Interviewer: The target is chorismate mutase from Rhodospirillales: MKLLQAHRRRIDELDDRIVRLFAERYGIIEEVAVIKAEHGIPSVLADRVTEVIERNAKYAEELGLDPDLVRRIYTLMVDEACAMEDRLMKKPA

The starting nanobody, numbered sequentially along its chain, is: QVQLQESGGGLVQPGGSLRLSCAASGTLAMKGILGWYRQAPGKERELVASIASRGNPGYAESVEGRFTISRDNVKNTLYLQMNSLKPEDTAMYYCRDYLTNSWGQGTQVTVSS

Modelled complex:
């Protein structure tokens, strides 16, 4: 049982880094939403949604990960990013 | 296992309108981003419109202002209202559920005088 404790700590450390990267990514989305609002740029274009998801699914394949797994993860992340941009851009002063 | 079924295609004159539907069933069906794609003969399948789970739409430039994507999360149905149709819109139209990477079988839209 103590052998698994070391592996669990390694996983926990990776998960901490992953969550921090998610937070950084959404921080950038927030900055982008402000710029789009200031310049009258629409929040999401249909081709950009597909581009982000498929690009990262392809990269996952290059790294030996299941591209369908990464496609699902990025679909959820992009969906939430769209909701965040919509909220921020629909709240003008 | 998600099952997607398109309907509402047909033959229409230029300037006409059609409303496509995509009925979904199965686990995780219509829980995330959905999209409409089309494929004309001899061309690659292209994204026409996408819609986020909370209803935020996005459109290809070629259809902006003419097509409207919408979803009914209670009925598990995706729609595409197509107005001011042009011969260039002639294609097989497919719905996609991005979360499950599922595709429908397609519905044919033909715009001809």
């Amino acid at each position: 049982m103590k052998l698994l404790q070391a592996h669990r700590r390694r996983i926990d450390e990776l998960d901490d880094r992953i969550v921090r990267l998610f937070a950084e990514r959404y921080g950038i989305i927030e900055e982008v939403a402000v710029i789009k609002a200031e310049h009258g740029i629409p929040s999401v274009l249909a081709d950009r949604v597909t581009e982000v998801i498929e690009r990262n699914a392809k990269y996952a394949e290059e790294l030996g990960l299941d591209p369908d797994l990464v496609r699902r993860i990025y679909t959820l992340m992009v969906d939430e990013a769209c909701a965040m941009e919509d909220r921020l851009m629909k709240k003008p002063a | 296992q998600v099952q997607l079924q398109e309907s509402g295609g047909g033959l229409v004159q230029p300037g006409g309108s059609l409303r496509l539907s995509c009925a979904a069933s199965g686990t995780l069906a219509m829980k995330g981003i959905l999209g409409w794609y089309r494929q004309a003969p001899g061309k690659e399948r292209e994204l026409v419109a996408s819609i986020a789970s909370r209803g935020n739409p996005g459109y290809a430039e070629s259809v902006e202002g003419r097509f409207t994507i919408s979803r009914d999360n209670v009925k598990n149905t995706l729609y595409l209202q197509m107005n001011s149709l042009k011969p260039e819109d002639t294609a097989m139209y497919y719905c996609r559920d991005y979360l499950t990477n599922s595709w429908g079988q397609g519905t044919q839209v033909t715009v001809s005088s």

Designer: Every structure and every verdict on binding here is computed, not measured.

Interviewer: Round one is S50Y/Y59I in the binder's CDR2, with Y98A in CDR3. What do the old residues touch?

Designer: We can't say, since the starting design has no reliable pose. The variant ranks lower. Its placement is also uncertain, so contacts offer no explanation.

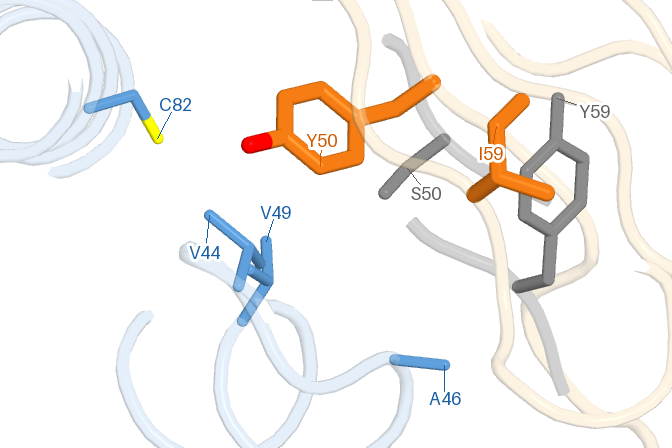
S50Y/Y59I near target V44, A46, V49 and C82, with old side chains gray, new ones orange and target residues blue. Dashes in these pictures mark polar contacts in a single prediction; some don't hold up in repeat predictions, and the text doesn't count them.

Interviewer: What about Y59L/Y98N, replacing the same two tyrosines?

Designer: Predicted affinity falls, again without a dependable pose. Both rounds remove two aromatic rings at once, so neither loss can be singled out.

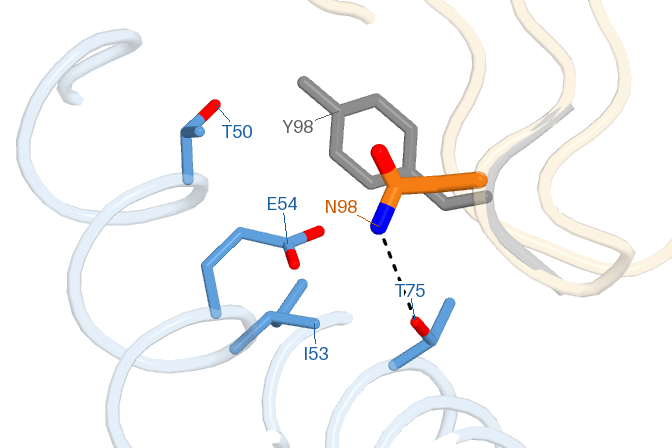
Y98N beside target T50, I53, E54 and T75.

Interviewer: And P57G/Y59E, both in CDR2 of that starting design?

Designer: It outperforms the start in silico and becomes the running best. A pose emerges, with G57 grazing target V44 and E59 making no lasting contact. Trading rigid proline for flexible glycine may let the loop settle, though the two substitutions aren't separated.

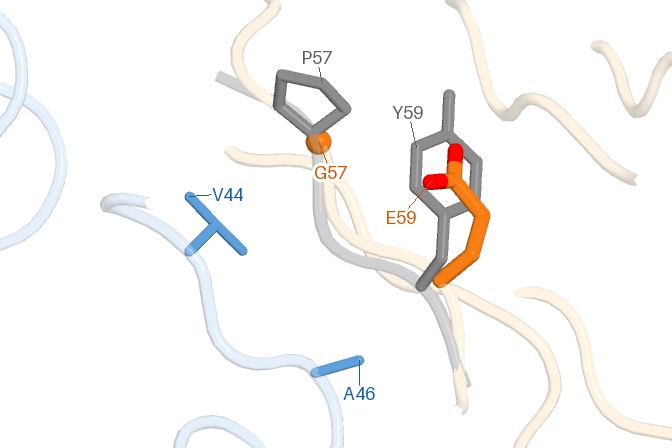
P57G/Y59E with target V44 and A46.

Interviewer: Next is G32S in CDR1, where the glycine brushes target D79.

Designer: Predicted affinity increases, and the serine is carried forward. It only skims target T75, which hardly explains the gain. Serine may restrict the loop's freedom while staying small.

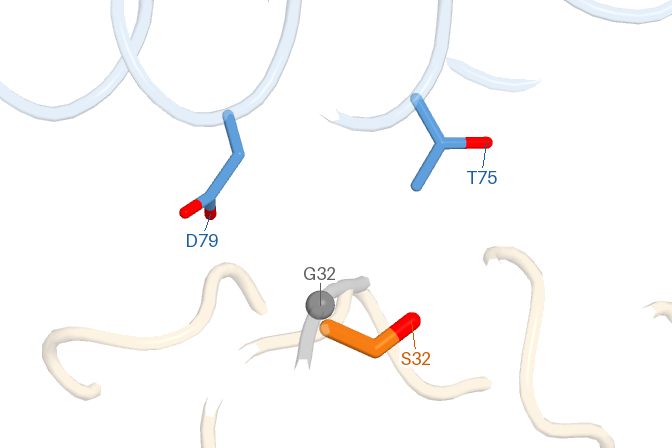
G32S near target T75 and D79.

Interviewer: How does S32H/R96E fare?

Designer: S32 has that light contact with target T75, while R96 in CDR3 forms a salt bridge with target E54 and lies near the similarly charged R71. Predicted affinity drops sharply, and the pose becomes uncertain. Glutamate would plausibly repel E54, but the larger histidine could share the blame.

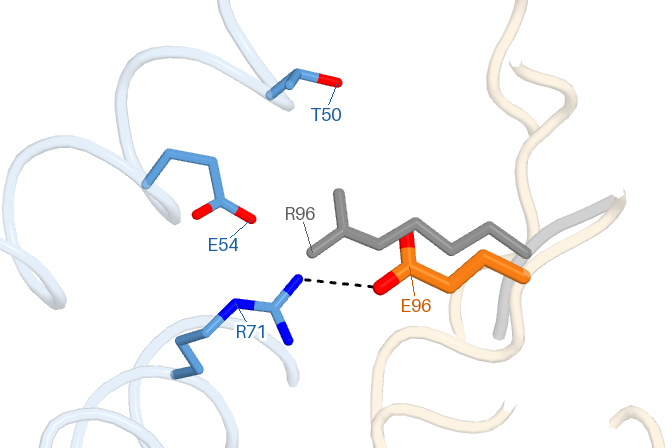
R96E with target T50, E54 and R71.

Interviewer: Now I33T alone, in CDR1.

Designer: I33 nestles against target V49, T75, V78 and D79. The substitution is predicted to be severely damaging, leaving no trustworthy pose. Threonine keeps isoleucine's branching but is shorter and polar, so it probably serves this largely hydrophobic patch poorly.

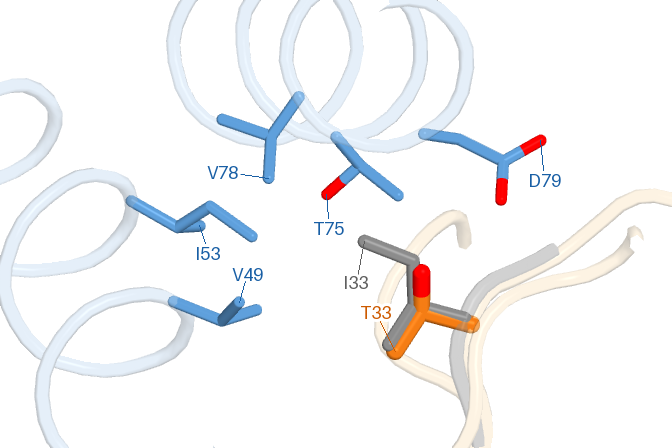
I33T laid onto the earlier design's pose, among target V49, I53, T75, V78 and D79.

Interviewer: What happens with I33L/A52K/N56P?

Designer: Besides I33 in its patch, this changes two CDR2 residues. A52 rests on target C82, and N56 lies against target V44 and D86 while hydrogen bonding to the C82 backbone. The variant ranks far lower and has no clear pose. Lysine could bury a charge and proline cannot donate that hydrogen bond, but any of the three might be responsible.

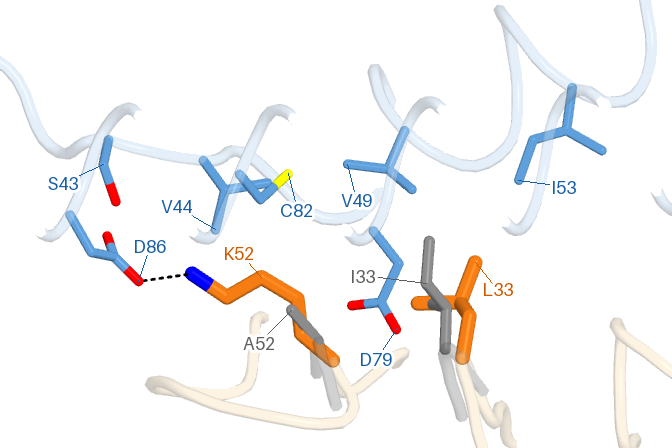
I33L/A52K with target residues including V44, V49, D79 and C82.

Interviewer: Suppose those two CDR2 positions get A52I/N56S instead.

Designer: Starting from the same contacts around target C82, predicted affinity rises, giving a new running best. I52 spreads across target V44, D79, C82 and A83. S56 hydrogen bonds to target D86, and binder S32 gains a hydrogen bond to target D79. Isoleucine likely fills space that alanine leaves empty, although serine may contribute too.

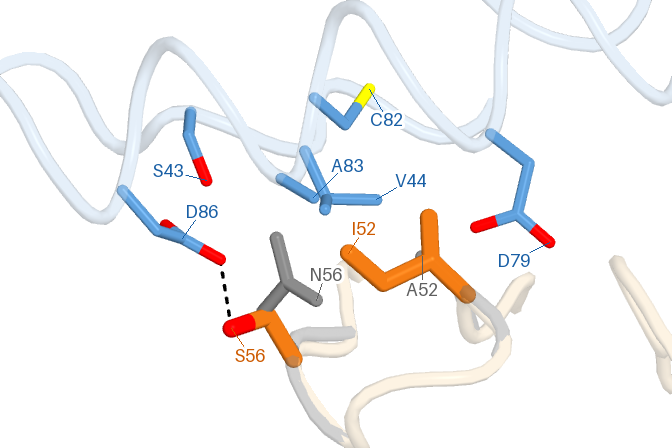
A52I/N56S against target V44, D79, C82, A83 and D86.

Interviewer: Then comes I33F/R54I/G58P.

Designer: I33 still occupies its patch. In CDR2, R54 pairs with target E80, leans on A83 and sits near the positive R87, while G58 grazes target V44 and A46. The trio badly underperforms in silico, with no reliable placement. An oversized ring, a lost salt bridge and a stiffened backbone are all possible causes.

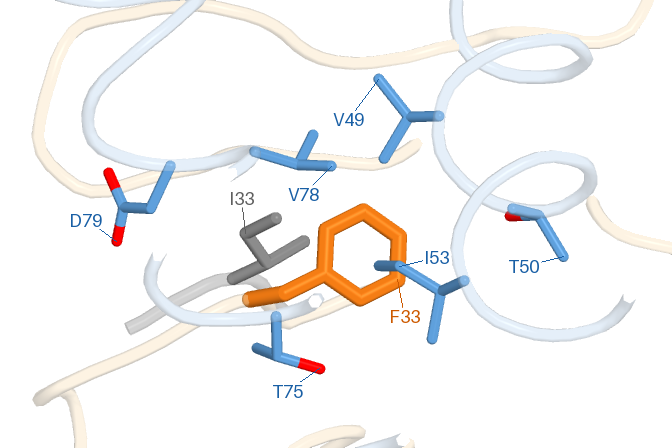
I33F laid onto the earlier design's pose, near target V49, T50, I53, T75, V78 and D79.

Interviewer: What of S50A/L99Y?

Designer: S50 in CDR2 touches target A46, and L99 in CDR3 lies across target R72, T75 and L76. The pair is predicted to be advantageous and is kept. Both new residues have the same partners as before, so the contacts don't reveal why. Alanine may suit the nonpolar A46, or tyrosine may cover its surface more fully.

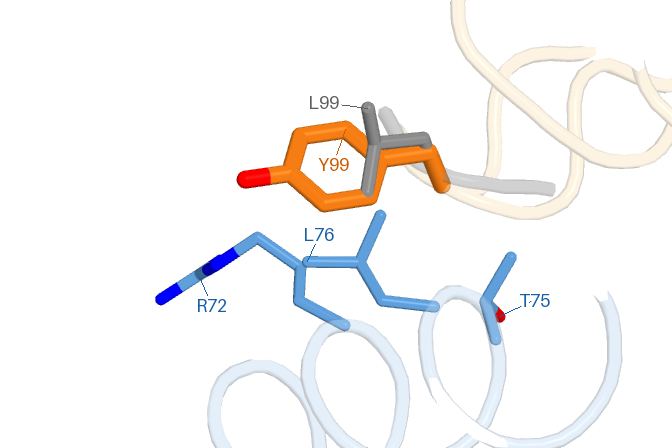
L99Y against target R72, T75 and L76.

Interviewer: Does E59H matter, given that the glutamate now just brushes target A46?

Designer: Predicted affinity is essentially unchanged, so E59 stays. Histidine makes the same faint contact, suggesting that this peripheral position doesn't need a negative charge.

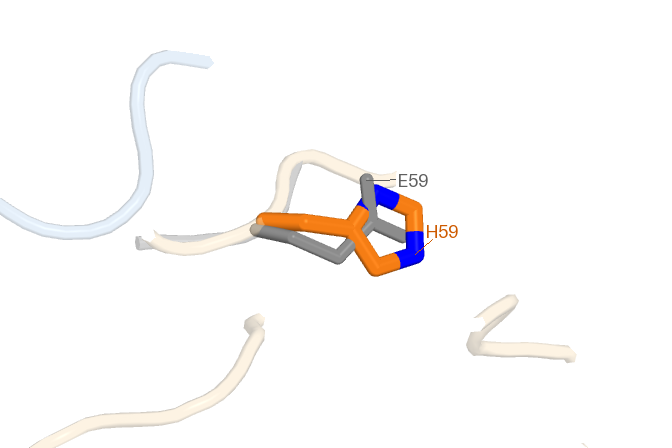
E59H, with no target residue close enough to draw.

Interviewer: And S32G/S56D?

Designer: In the running best, S32 lightly touches target T75, L76 and D79, and S56 hydrogen bonds to target D86. Predicted affinity decreases steeply. G32 only grazes D79. D56 hydrogen bonds to target S43 and presses on V44 and D86, putting two acids together. Binder I52 loses target D79, while binder E61 gains a backbone hydrogen bond to target D47, another like-charged pairing. Repulsion is a likely factor, but the variant also undoes the earlier G32S gain.

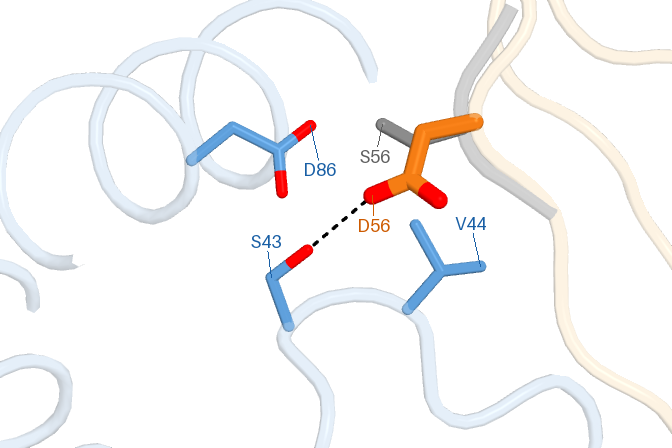
S56D beside target S43, V44 and D86.

Interviewer: N101E puts an acid in CDR3, where the asparagine rests on target R71.

Designer: It is predicted to be tolerated, with no clear benefit, and N101 remains. Glutamate touches R71 without forming a salt bridge. Opposite charges evidently need more than proximity to help.

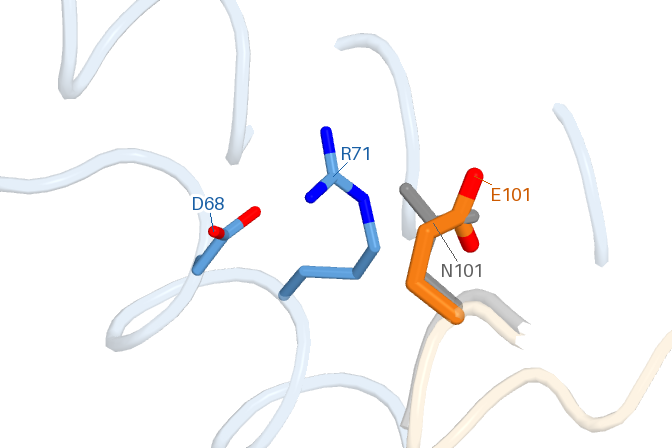
N101E near target D68 and R71.

Interviewer: How about M30F/R54G?

Designer: M30 in CDR1 has no consistent target contact, whereas R54 has its salt bridge to target E80 and rests on A83. The variant ranks about level, so the running best stands. Neither new residue holds onto the target. Perhaps repulsion from target R87 offsets the bridge's value, or phenylalanine masks a loss.

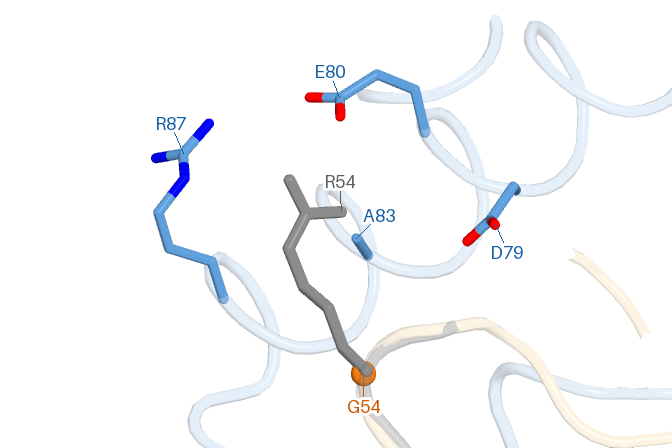
R54G with target D79, E80, A83 and R87.

Interviewer: What does I33L do by itself?

Designer: It replaces the isoleucine lying on target V49, T75, V78 and D79 with its isomer, and predicted affinity falls. Leucine retains only V49, although binder Y98 picks up target T75. Taken with the threonine result, this suggests the patch favors both isoleucine's hydrophobic bulk and its particular shape.

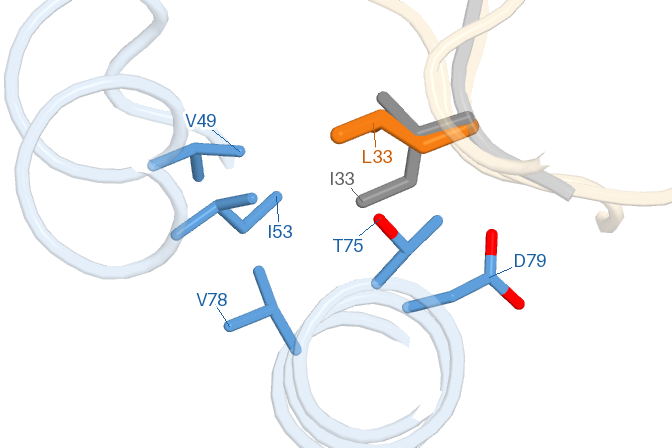
I33L among target V49, I53, T75, V78 and D79.

Interviewer: Next, G58R/Y99W enlarges two side chains.

Designer: G58 skims target V44 and A46, and Y99 covers target R72, T75 and L76. This design ranks much lower. R58 reaches target V44, L45, A46 and C82 and forms salt bridges with E85 and D86. Yet W99 loses L76, binder I33 loses target V49, and binder A50 loses target A46. The added bulk may shift the nanobody off its better contacts, a cost the new bridges don't repay.

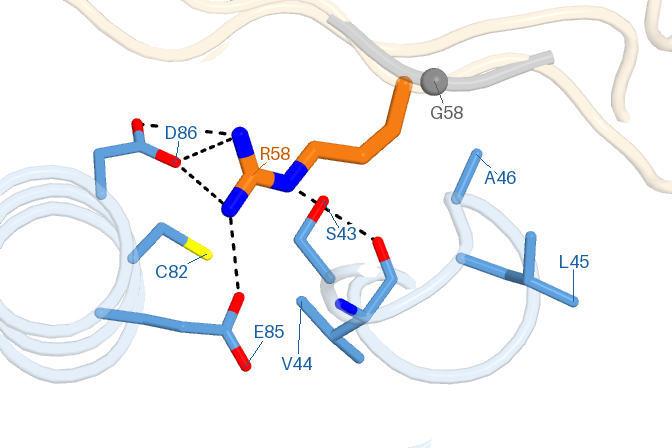
G58R with target residues including V44, A46, C82, E85 and D86.

Interviewer: What about L28E/M30F/K31I, all in CDR1?

Designer: None of the old residues contacts the target consistently. Predicted affinity increases, making this the running best. I31 just brushes target D79, and E28 and F30 have no steady partner, so contacts explain little. Loop shape or overall charge may matter, and no single substitution can take the credit.

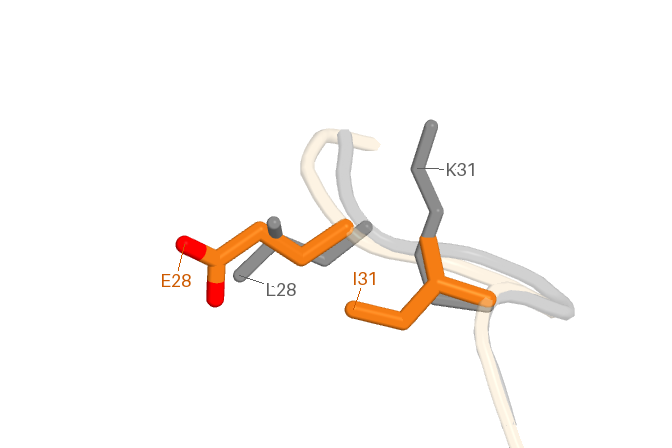
K31I and L28E, with no target residue close enough to draw.

Interviewer: And I52M/G58L?

Designer: I52 sits against target V44, D79, C82 and A83, with G58 lightly touching V44 and A46. The pair is predicted to be very damaging. M52 keeps D79 and C82 but trades V44 and A83 for V49, while L58 presses on V44 and A46. Binder Y37 gains a hydrogen bond to target T50, but binder A50 loses target A46, as it does in the R58 variant. That hints at crowding from position 58, though methionine may also fit less well.

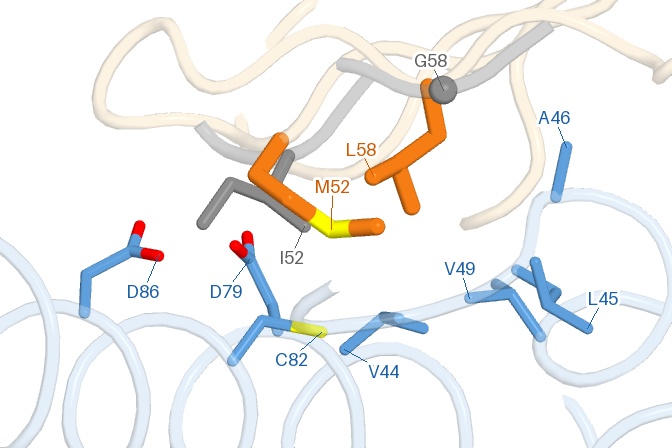
I52M/G58L near target V44, A46, V49, D79 and C82.

Interviewer: Which design is best overall?

Designer: The one from round seventeen, carrying L28E/M30F/K31I/G32S/S50A/A52I/N56S/P57G/Y59E/L99Y. It ranks far higher than the start and has a confidently predicted interface.

Its sequence is: QVQLQESGGGLVQPGGSLRLSCAASGTEAFISILGWYRQAPGKERELVAAIISRGSGGEAESVEGRFTISRDNVKNTLYLQMNSLKPEDTAMYYCRDYYTNSWGQGTQVTVSS

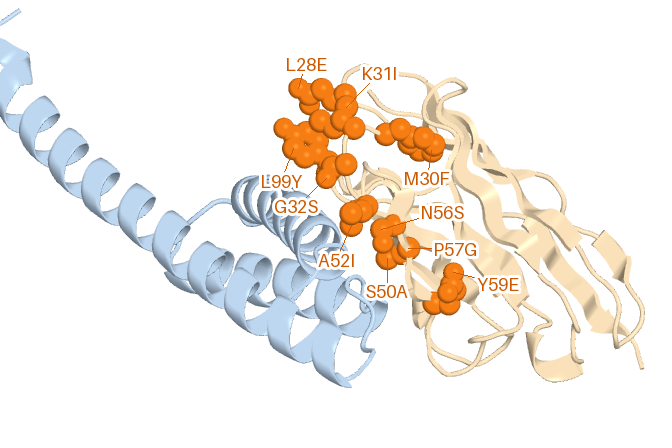
The whole final complex, with the target pale blue, the binder pale orange and side chains that differ from the start as orange spheres.

Interviewer: So what does this target want from a binder?

Designer: The predictions favor closely fitted hydrophobic side chains on its helices and neighboring loop. The clearest case is isoleucine at binder position 33, against target V49, T75, V78 and D79. The best design adds I52 over target V44, C82 and A83, with A50 and framework L47 on target A46.

Around these, the predictions favor small hydrogen bond donors facing the target's acids: binder S32 and S53 to D79, and S56 to D86. In CDR3, R96 pairs with target E54, Y98 engages T50 and I53, and Y99 covers R72 and L76, though none is tested alone. Binder positions 54, 59 and 101 look more forgiving.

The things to avoid are reshaping I33 and, on the evidence of combined substitutions, placing acids at 56 or 96 or replacing G58 with something larger. Extra contacts don't seem to help when they come at the expense of the existing fit.